User: The target is the von Hippel-Lindau disease tumour suppressor beta domain-containing protein from Anoplura.

Target sequence: MLPIRSVNYTESAYVQFQNKTNRKVDILWVNYVGDLKKYGTLQPHESVNVDTYKTHPWIFIDPETGVKMKVGASTIFYPISNAEVVQRLRLNTQRTIRIPIPIRLPLFTLQQISLHSVFSMIKDINDIENLELPLILKQEILKFHQEKNEIISKYEW

Starting minibinder: MSDMTKKELIERLRKVAKKYNDPSDSVLNMAIDGLIKILENDTDDEELIEDAAEALEELEARQ

Computed backbone of the complex, before any changes:
Amino acid sequence: MLPIRSVNYTESAYVQFQNKTNRKVDILWVNYVGDLKKYGTLQPHESVNVDTYKTHPWIFIDPETGVKMKVGASTIFYPISNAEVVQRLRLNTQRTIRIPIPIRLPLFTLQQISLHSVFSMIKDINDIENLELPLILKQEILKFHQEKNEIISKYEW
Amino acid sequence: MSDMTKKELIERLRKVAKKYNDPSDSVLNMAIDGLIKILENDTDDEELIEDAAEALEELEARQ
Repeated sequence: MLPIRSVNYTESAYVQFQNKTNRKVDILWVNYVGDLKKYGTLQPHESVNVDTYKTHPWIFIDPETGVKMKVGASTIFYPISNAEVVQRLRLNTQRTIRIPIPIRLPLFTLQQISLHSVFSMIKDINDIENLELPLILKQEILKFHQEKNEIISKYEW
Repeated sequence: MSDMTKKELIERLRKVAKKYNDPSDSVLNMAIDGLIKILENDTDDEELIEDAAEALEELEARQ
């Protein structure tokens, strides 16, 4: 898989990111070298207007769990250029069309939901050893911890 | 057509968006959603309304 990154700034795109969840969402821009840059944090049900470009990928992270949020079926959002929007609609006038982009929770099984809930309650990861859970579930929670640290540390400070 | 209300235009655009629901190509659906959003938030842009009405007729005529 090729590394994701912004490529150019030749085709403007206009979006409104909409947090449709009851979680906080960090909005991350993937820059020209593939680094994650935090654009902002949406509180539950907040929206923000963003002016961006067609080749610029965006990623959405729950900062408390490290979970990647979804836009449609994907965790990586690539904007549609305004020119493409106008062309696809065959509009006669040139105008800015801001595209609503709902951000949603990924579809989880009941077990995954429960494990993320347990993980969110743990202040010290070492306390996992004391939980009355099968080893395989404890391993899943430890995986959440590692994944959270990997993603959050890339853009938080 | 100058006879169509903005509410009626929005309803017909929603129907067209459902008709062109292609999971492999979401660009047209997203564009239609953007147009609907502008129409919902704009109270009095007659040029936009006429342009959107023409776009709607073309979208409805596509096979």

Expert: Every structure and change in binding described here is predicted, not measured.

User: How does the binder replacement Glu58Asp rank against the starting design?

Expert: Above it in predicted binding, so this candidate becomes the parent. The shorter acid on helix 3 still lies against target Arg90 and keeps their salt bridge. Binder Arg62 now also touches Arg90, and binder Glu47 reaches target Thr93, so the gain may come from a closer fit nearby.

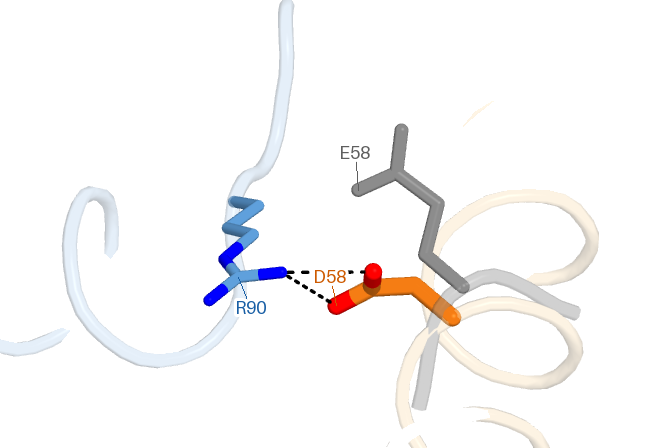
Glu58Asp beside target Arg90, with the old side chain gray, the new one orange and target residues blue. Each close-up shows one of several predicted models, with close polar atoms joined by dashes; the text counts only contacts that most of the models share.

User: Does Lys37Tyr + Asp42Asn + Asp51Glu disrupt association?

Expert: No, predicted association improves, and this is the new parent. On helix 2, Lys37 has no lasting contact, whereas Tyr37 hydrogen-bonds to target Gln16 and rests against Gln16, Arg98 and Pro100. Glu51 on helix 3 gives up target Leu91 and Asn92, keeps a hydrogen bond to Thr93 and gains a salt bridge with Arg95. Loop position 42 stays off the interface. Either new anchor could explain the gain.

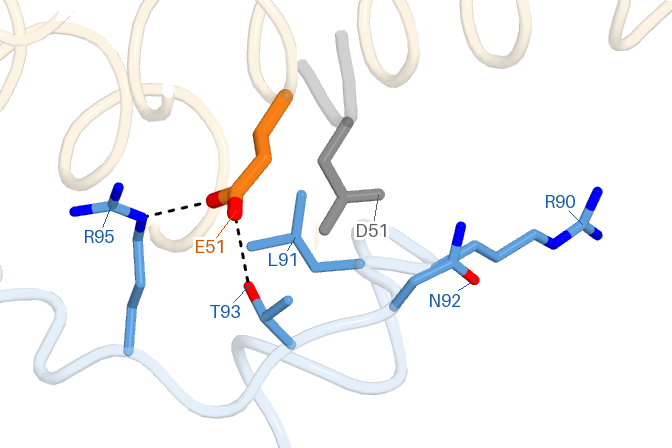
Asp51Glu with target Arg90, Leu91, Asn92, Thr93 and Arg95.

User: Any binding benefit from Leu35Val?

Expert: None: it is a large predicted liability. Leu35 on helix 2 sits against target Leu89, while valine only grazes Leu89, Leu91 and Ile97. Binder Glu51 also loses target Thr93. Valine is probably too short for this hydrophobic patch.

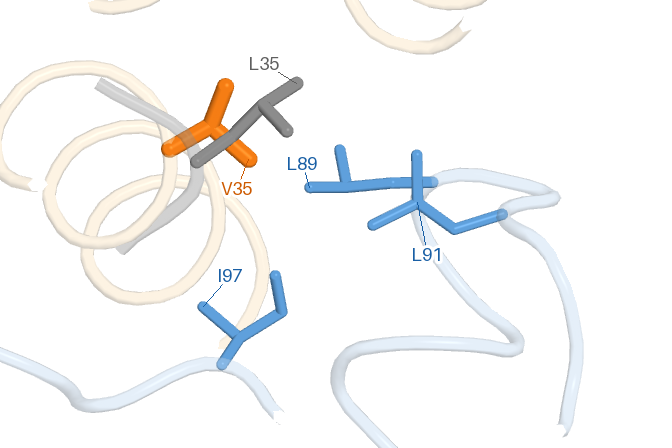
Leu35Val with target Leu89, Leu91 and Ile97.

User: Does Leu28Pro + Leu48Lys + Asp58Ser push affinity up or down?

Expert: Far down, by prediction, with no reliable bound arrangement. In the parent, these positions meet target Arg88, Arg95 and Arg90, respectively. Proline could distort helix 2, lysine could repel Arg95, and serine cannot form a salt bridge.

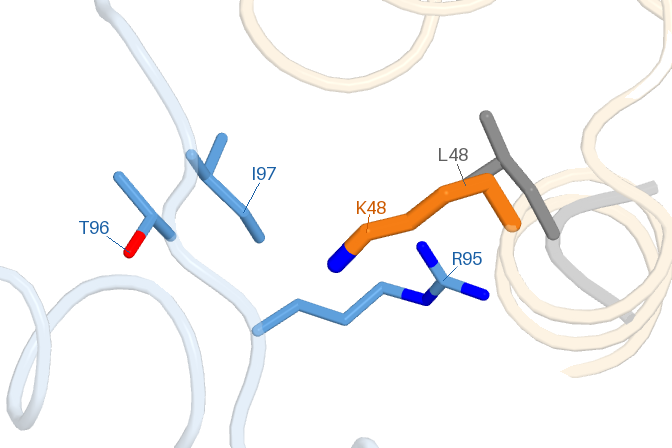
Leu48Lys laid onto the parent's pose, near target Arg95, Thr96 and Ile97.

User: Is Val27Ile + Ala31Val + Arg62Glu beneficial, detrimental or neutral?

Expert: Strongly detrimental in the prediction. On helix 2, Ile27 keeps target Ile80 but loses Glu84 and Arg88, while Val31 adds Arg88 to alanine's partners, Val85 and Leu89. Glu62 loses arginine's hydrogen bond to the target's Arg88 backbone and finds no steady partner, despite a charge that should suit target Arg90.

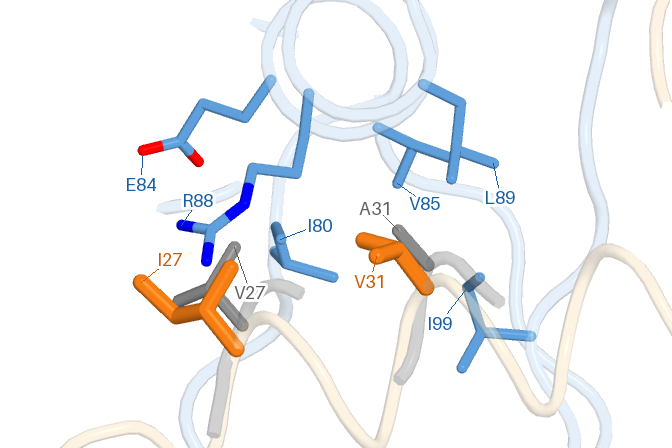
Ala31Val and Val27Ile near target Ile80, Val85, Arg88 and Leu89.

User: Where does Leu28Phe + Asp45Ala + Leu59Val rank?

Expert: Far below the parent in predicted binding. Phe28 keeps target Arg88 and adds Leu89, while Val59 loses a faint contact with Leu89. Ala45 removes the binder loop's salt bridge to target Arg95, and binder Glu51 loses its own. Leaving that arginine without its acids may outweigh the added packing.

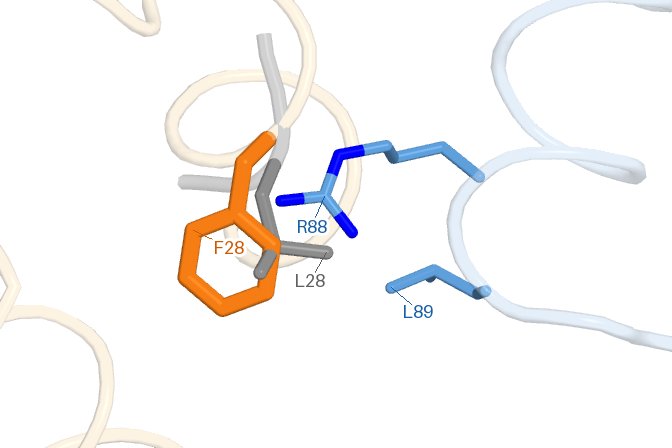
Leu28Phe with target Arg88 and Leu89.

User: Is association disrupted by Val27Leu + Leu28Gln + Asp33Asn?

Expert: No, it is predicted to strengthen, making this the parent. Leu27 keeps target Ile80 and Arg88, though not Glu84. Gln28 hydrogen-bonds to Arg88 where leucine only rested against it, and Asn33 draws back from target Pro100. Binder Met30 gains target Phe77, while binder Asp25 loses its salt bridge to Arg88. Glutamine plausibly suits the arginine's polar tip, but its share of the gain is unknown.

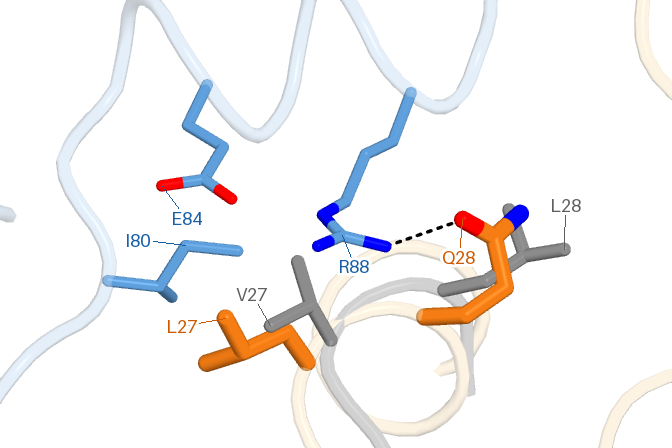
Val27Leu and Leu28Gln with target Ile80, Glu84 and Arg88.

User: Does Lys18Glu bring any benefit?

Expert: No predicted benefit or harm, so the parent stays. Position 18 on helix 1 has no lasting target contact with either charge.

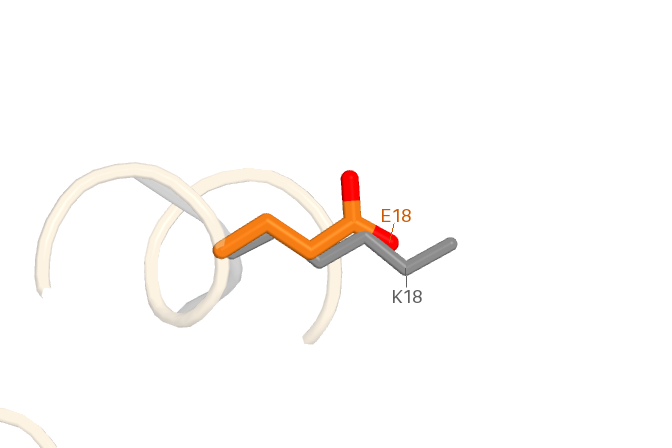
Lys18Glu, with no target residue close enough to draw.

User: Which way does Gln28Ser + Glu51Ile + Leu59Tyr move affinity?

Expert: Sharply down in the prediction, and no dependable complex emerges. Serine may be too short for Gln28's hydrogen bond to target Arg88, and isoleucine cannot replace Glu51's salt bridge to target Arg95. Tyrosine adds bulk where Leu59 only skims target Arg88 and Leu89.

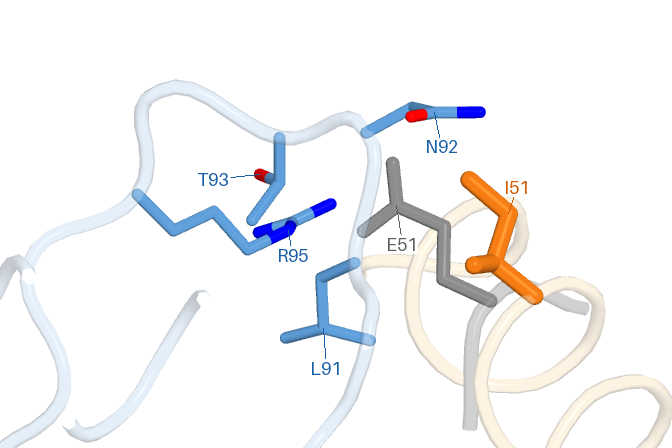
Glu51Ile laid onto the parent's pose, near target Leu91, Asn92, Thr93 and Arg95.

User: Which label fits Leu27Ala + Glu51Ala + Arg62Tyr?

Expert: Detrimental, by a wide predicted margin. Ala27 keeps target Arg88 but loses Ile80, Ala51 loses target Thr93 and Arg95, and Tyr62 lets go of target Arg88 and Arg90. Packing, charge pairing and hydrogen bonding go together, so their costs cannot be separated.

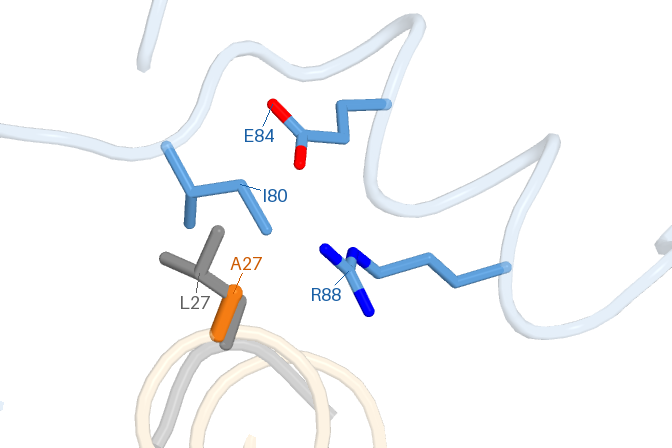
Leu27Ala with target Ile80, Glu84 and Arg88.

User: How does Leu27Ile + Tyr37Gly + Asp58Glu compare with the parent?

Expert: Far below it in predicted binding. Ile27 and Glu58 keep the same partners, but Gly37 loses target Gln16, Arg98 and Pro100, and binder Gln28 loses its hydrogen bond. The missing ring is a likely cause, though Glu58 also undoes an earlier gain.

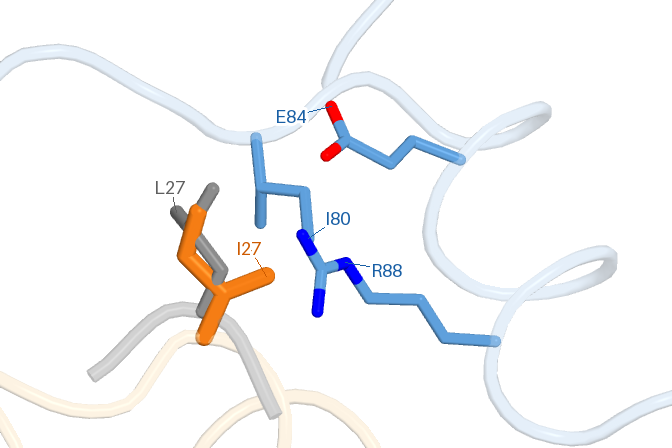
Leu27Ile with target Ile80, Glu84 and Arg88.

User: Does Leu27Val + Gln28Met + Ala31Leu disrupt association?

Expert: Yes, severely, according to the prediction. Val27 only brushes target Ile80 and Arg88, and Met28 loses the hydrogen bond to Arg88. Leu31 adds Ile80, but binder Met30 loses target Phe77, Ile80 and Ile99. The extra bulk at 31 may pry helix 2 away.

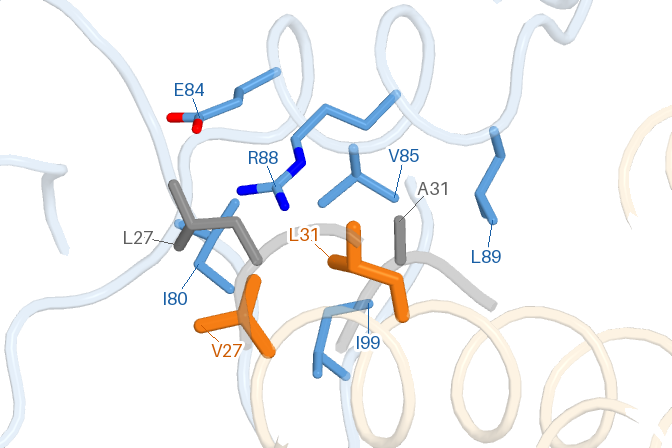
Ala31Leu and Leu27Val near target Ile80, Val85, Arg88 and Leu89.

User: Any benefit from Ala31Glu + Ala55Lys + Arg62Tyr?

Expert: None: predicted binding falls steeply, with no trustworthy placement. The parent's Ala31 nestles against target Val85, Arg88 and Leu89, and its Ala55 lightly meets Leu89 and Leu91. Long charged side chains probably fit poorly in these largely hydrophobic spots, and Tyr62 removes the arginine that bonds to the target's backbone.

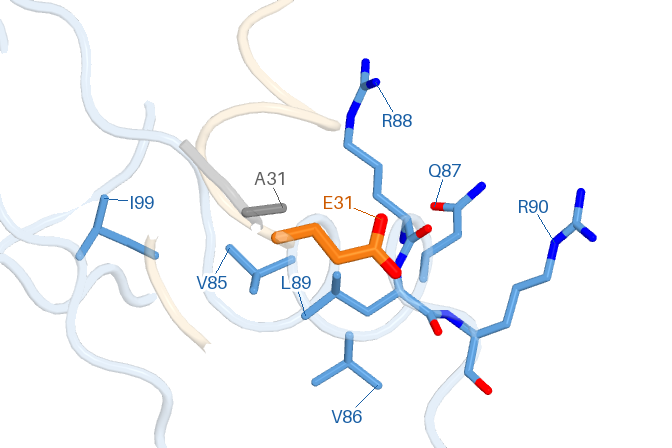
Ala31Glu laid onto the parent's pose, near target Val85, Arg88 and Leu89.

User: Does Ser2Ile push affinity up or down?

Expert: Neither, the prediction suggests, so the parent stands. Neither side chain engages the target from this N-terminal loop.

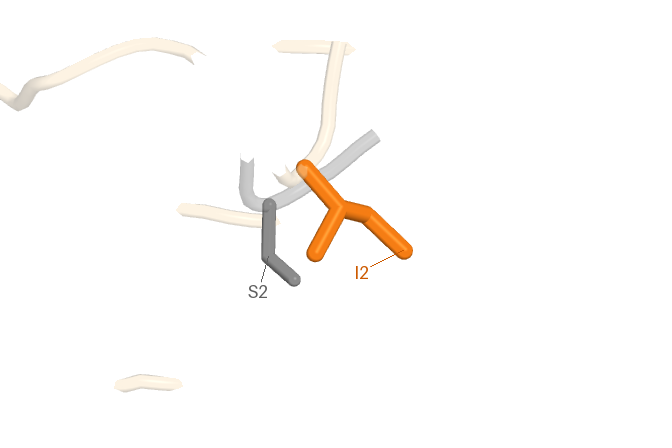
Ser2Ile, with no target residue within drawing range.

User: Beneficial, detrimental or neutral: Ala31Asp + Leu48Tyr + Leu59Glu?

Expert: Predicted to be highly detrimental, without a credible docked structure. Asp31 and Glu59 would bring charges near target Leu89, where shedding water is probably costly, and Tyr48 enlarges the side chain lying against target Arg95.

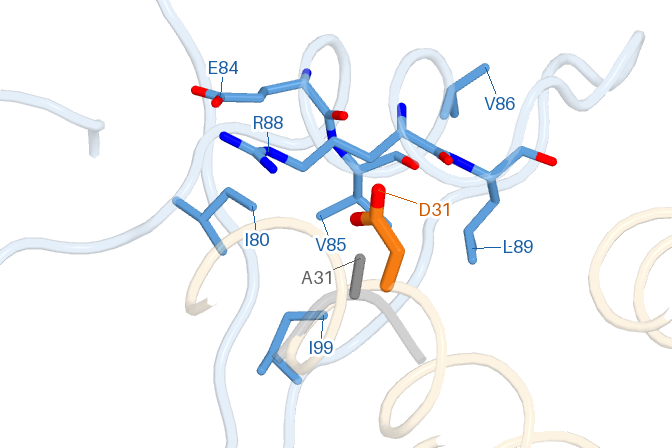
Ala31Asp laid onto the parent's pose, near target Ile80, Val85, Arg88 and Leu89.

User: How should Tyr37Trp + Asp45Glu + Leu48Tyr be ranked?

Expert: Far below the parent in modelled binding. Trp37 still covers target Gln16 and Pro100 but loses Arg98 and the hydrogen bond to Gln16. Tyr48 keeps target Arg95, whereas Glu45 loses the salt bridge to it. Even similar side chains seem to miss the geometry these polar contacts need.

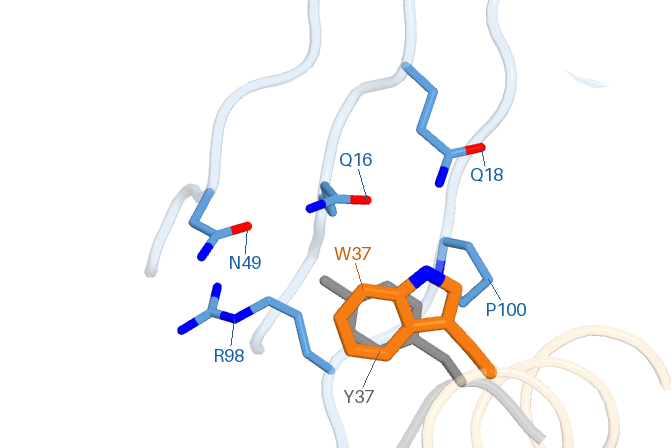
Tyr37Trp near target Gln16, Arg98 and Pro100.

User: Is association disrupted by Leu27Glu + Ala31Glu + Tyr37Phe?

Expert: Yes, the predicted loss is large, and the binder's position becomes uncertain. Acids replace the nonpolar side chains facing target Ile80, Val85 and Leu89, possibly repelling target Glu84 too. Phe37 lacks the hydroxyl that likely bonds to target Gln16.

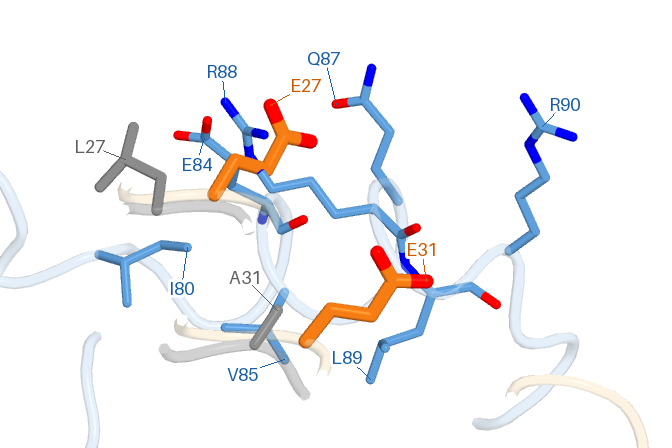
Ala31Glu and Leu27Glu laid onto the parent's pose, near target Ile80, Glu84, Val85 and Leu89.

User: Any binding benefit from Asp3Asn?

Expert: Predicted binding is about the same, and the parent is kept. This loop position has no steady target contact, charged or not.

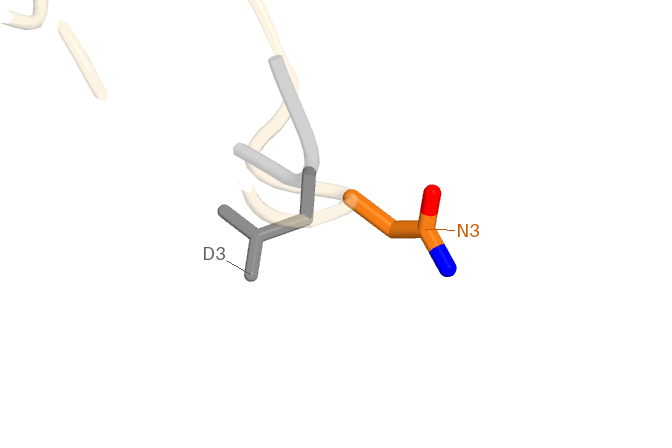
Asp3Asn, with no target residue near enough to show.

User: Which design is best overall?

Expert: The one carrying Glu58Asp, Lys37Tyr + Asp42Asn + Asp51Glu, and Val27Leu + Leu28Gln + Asp33Asn. Its predicted binding is far better than the start's, with a confidently modelled interface.

Final sequence: MSDMTKKELIERLRKVAKKYNDPSDSLQNMAINGLIYILENNTDDEELIEEAAEALEDLEARQ

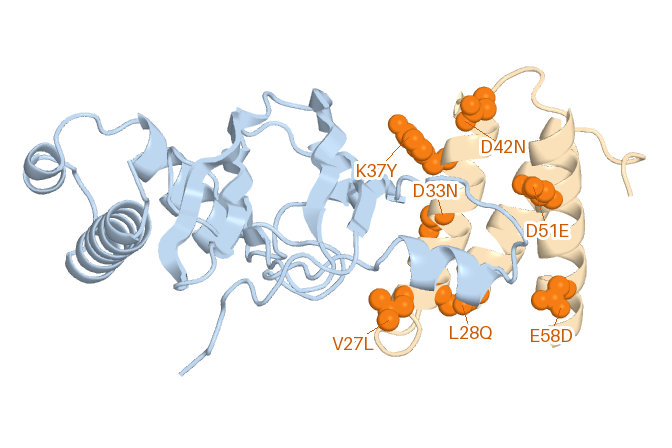
The final complex, target pale blue and binder pale orange, with side chains that differ from the start as orange spheres.

User: What does this target want from a binder?

Expert: The predictions favor a nonpolar face on binder helix 2, with Leu27, Met30, a small Ala31, Leu35 and Ile38 against target Phe77, Ile80, Val85, Leu89, Ile97 and Ile99. Binder Tyr37 adds a ring and a hydrogen bond at target Gln16.

They also favor partners for the target's arginines: binder Gln28 for Arg88, Asp58 for Arg90, and Asp45, Glu51 and Leu48 for Arg95. Binder Arg62 bonds to the Arg88 backbone despite the like charge of nearby Arg90.

They disfavor bulk or charge at binder position 31, shortening Leu35, replacing Tyr37 and removing the acids around target Arg95. Only the preferences for Leu35 over valine and Asp58 over glutamate rest on single replacements; the others are inferred from combinations and contacts. The replacements at binder positions 2, 3 and 18 make little predicted difference.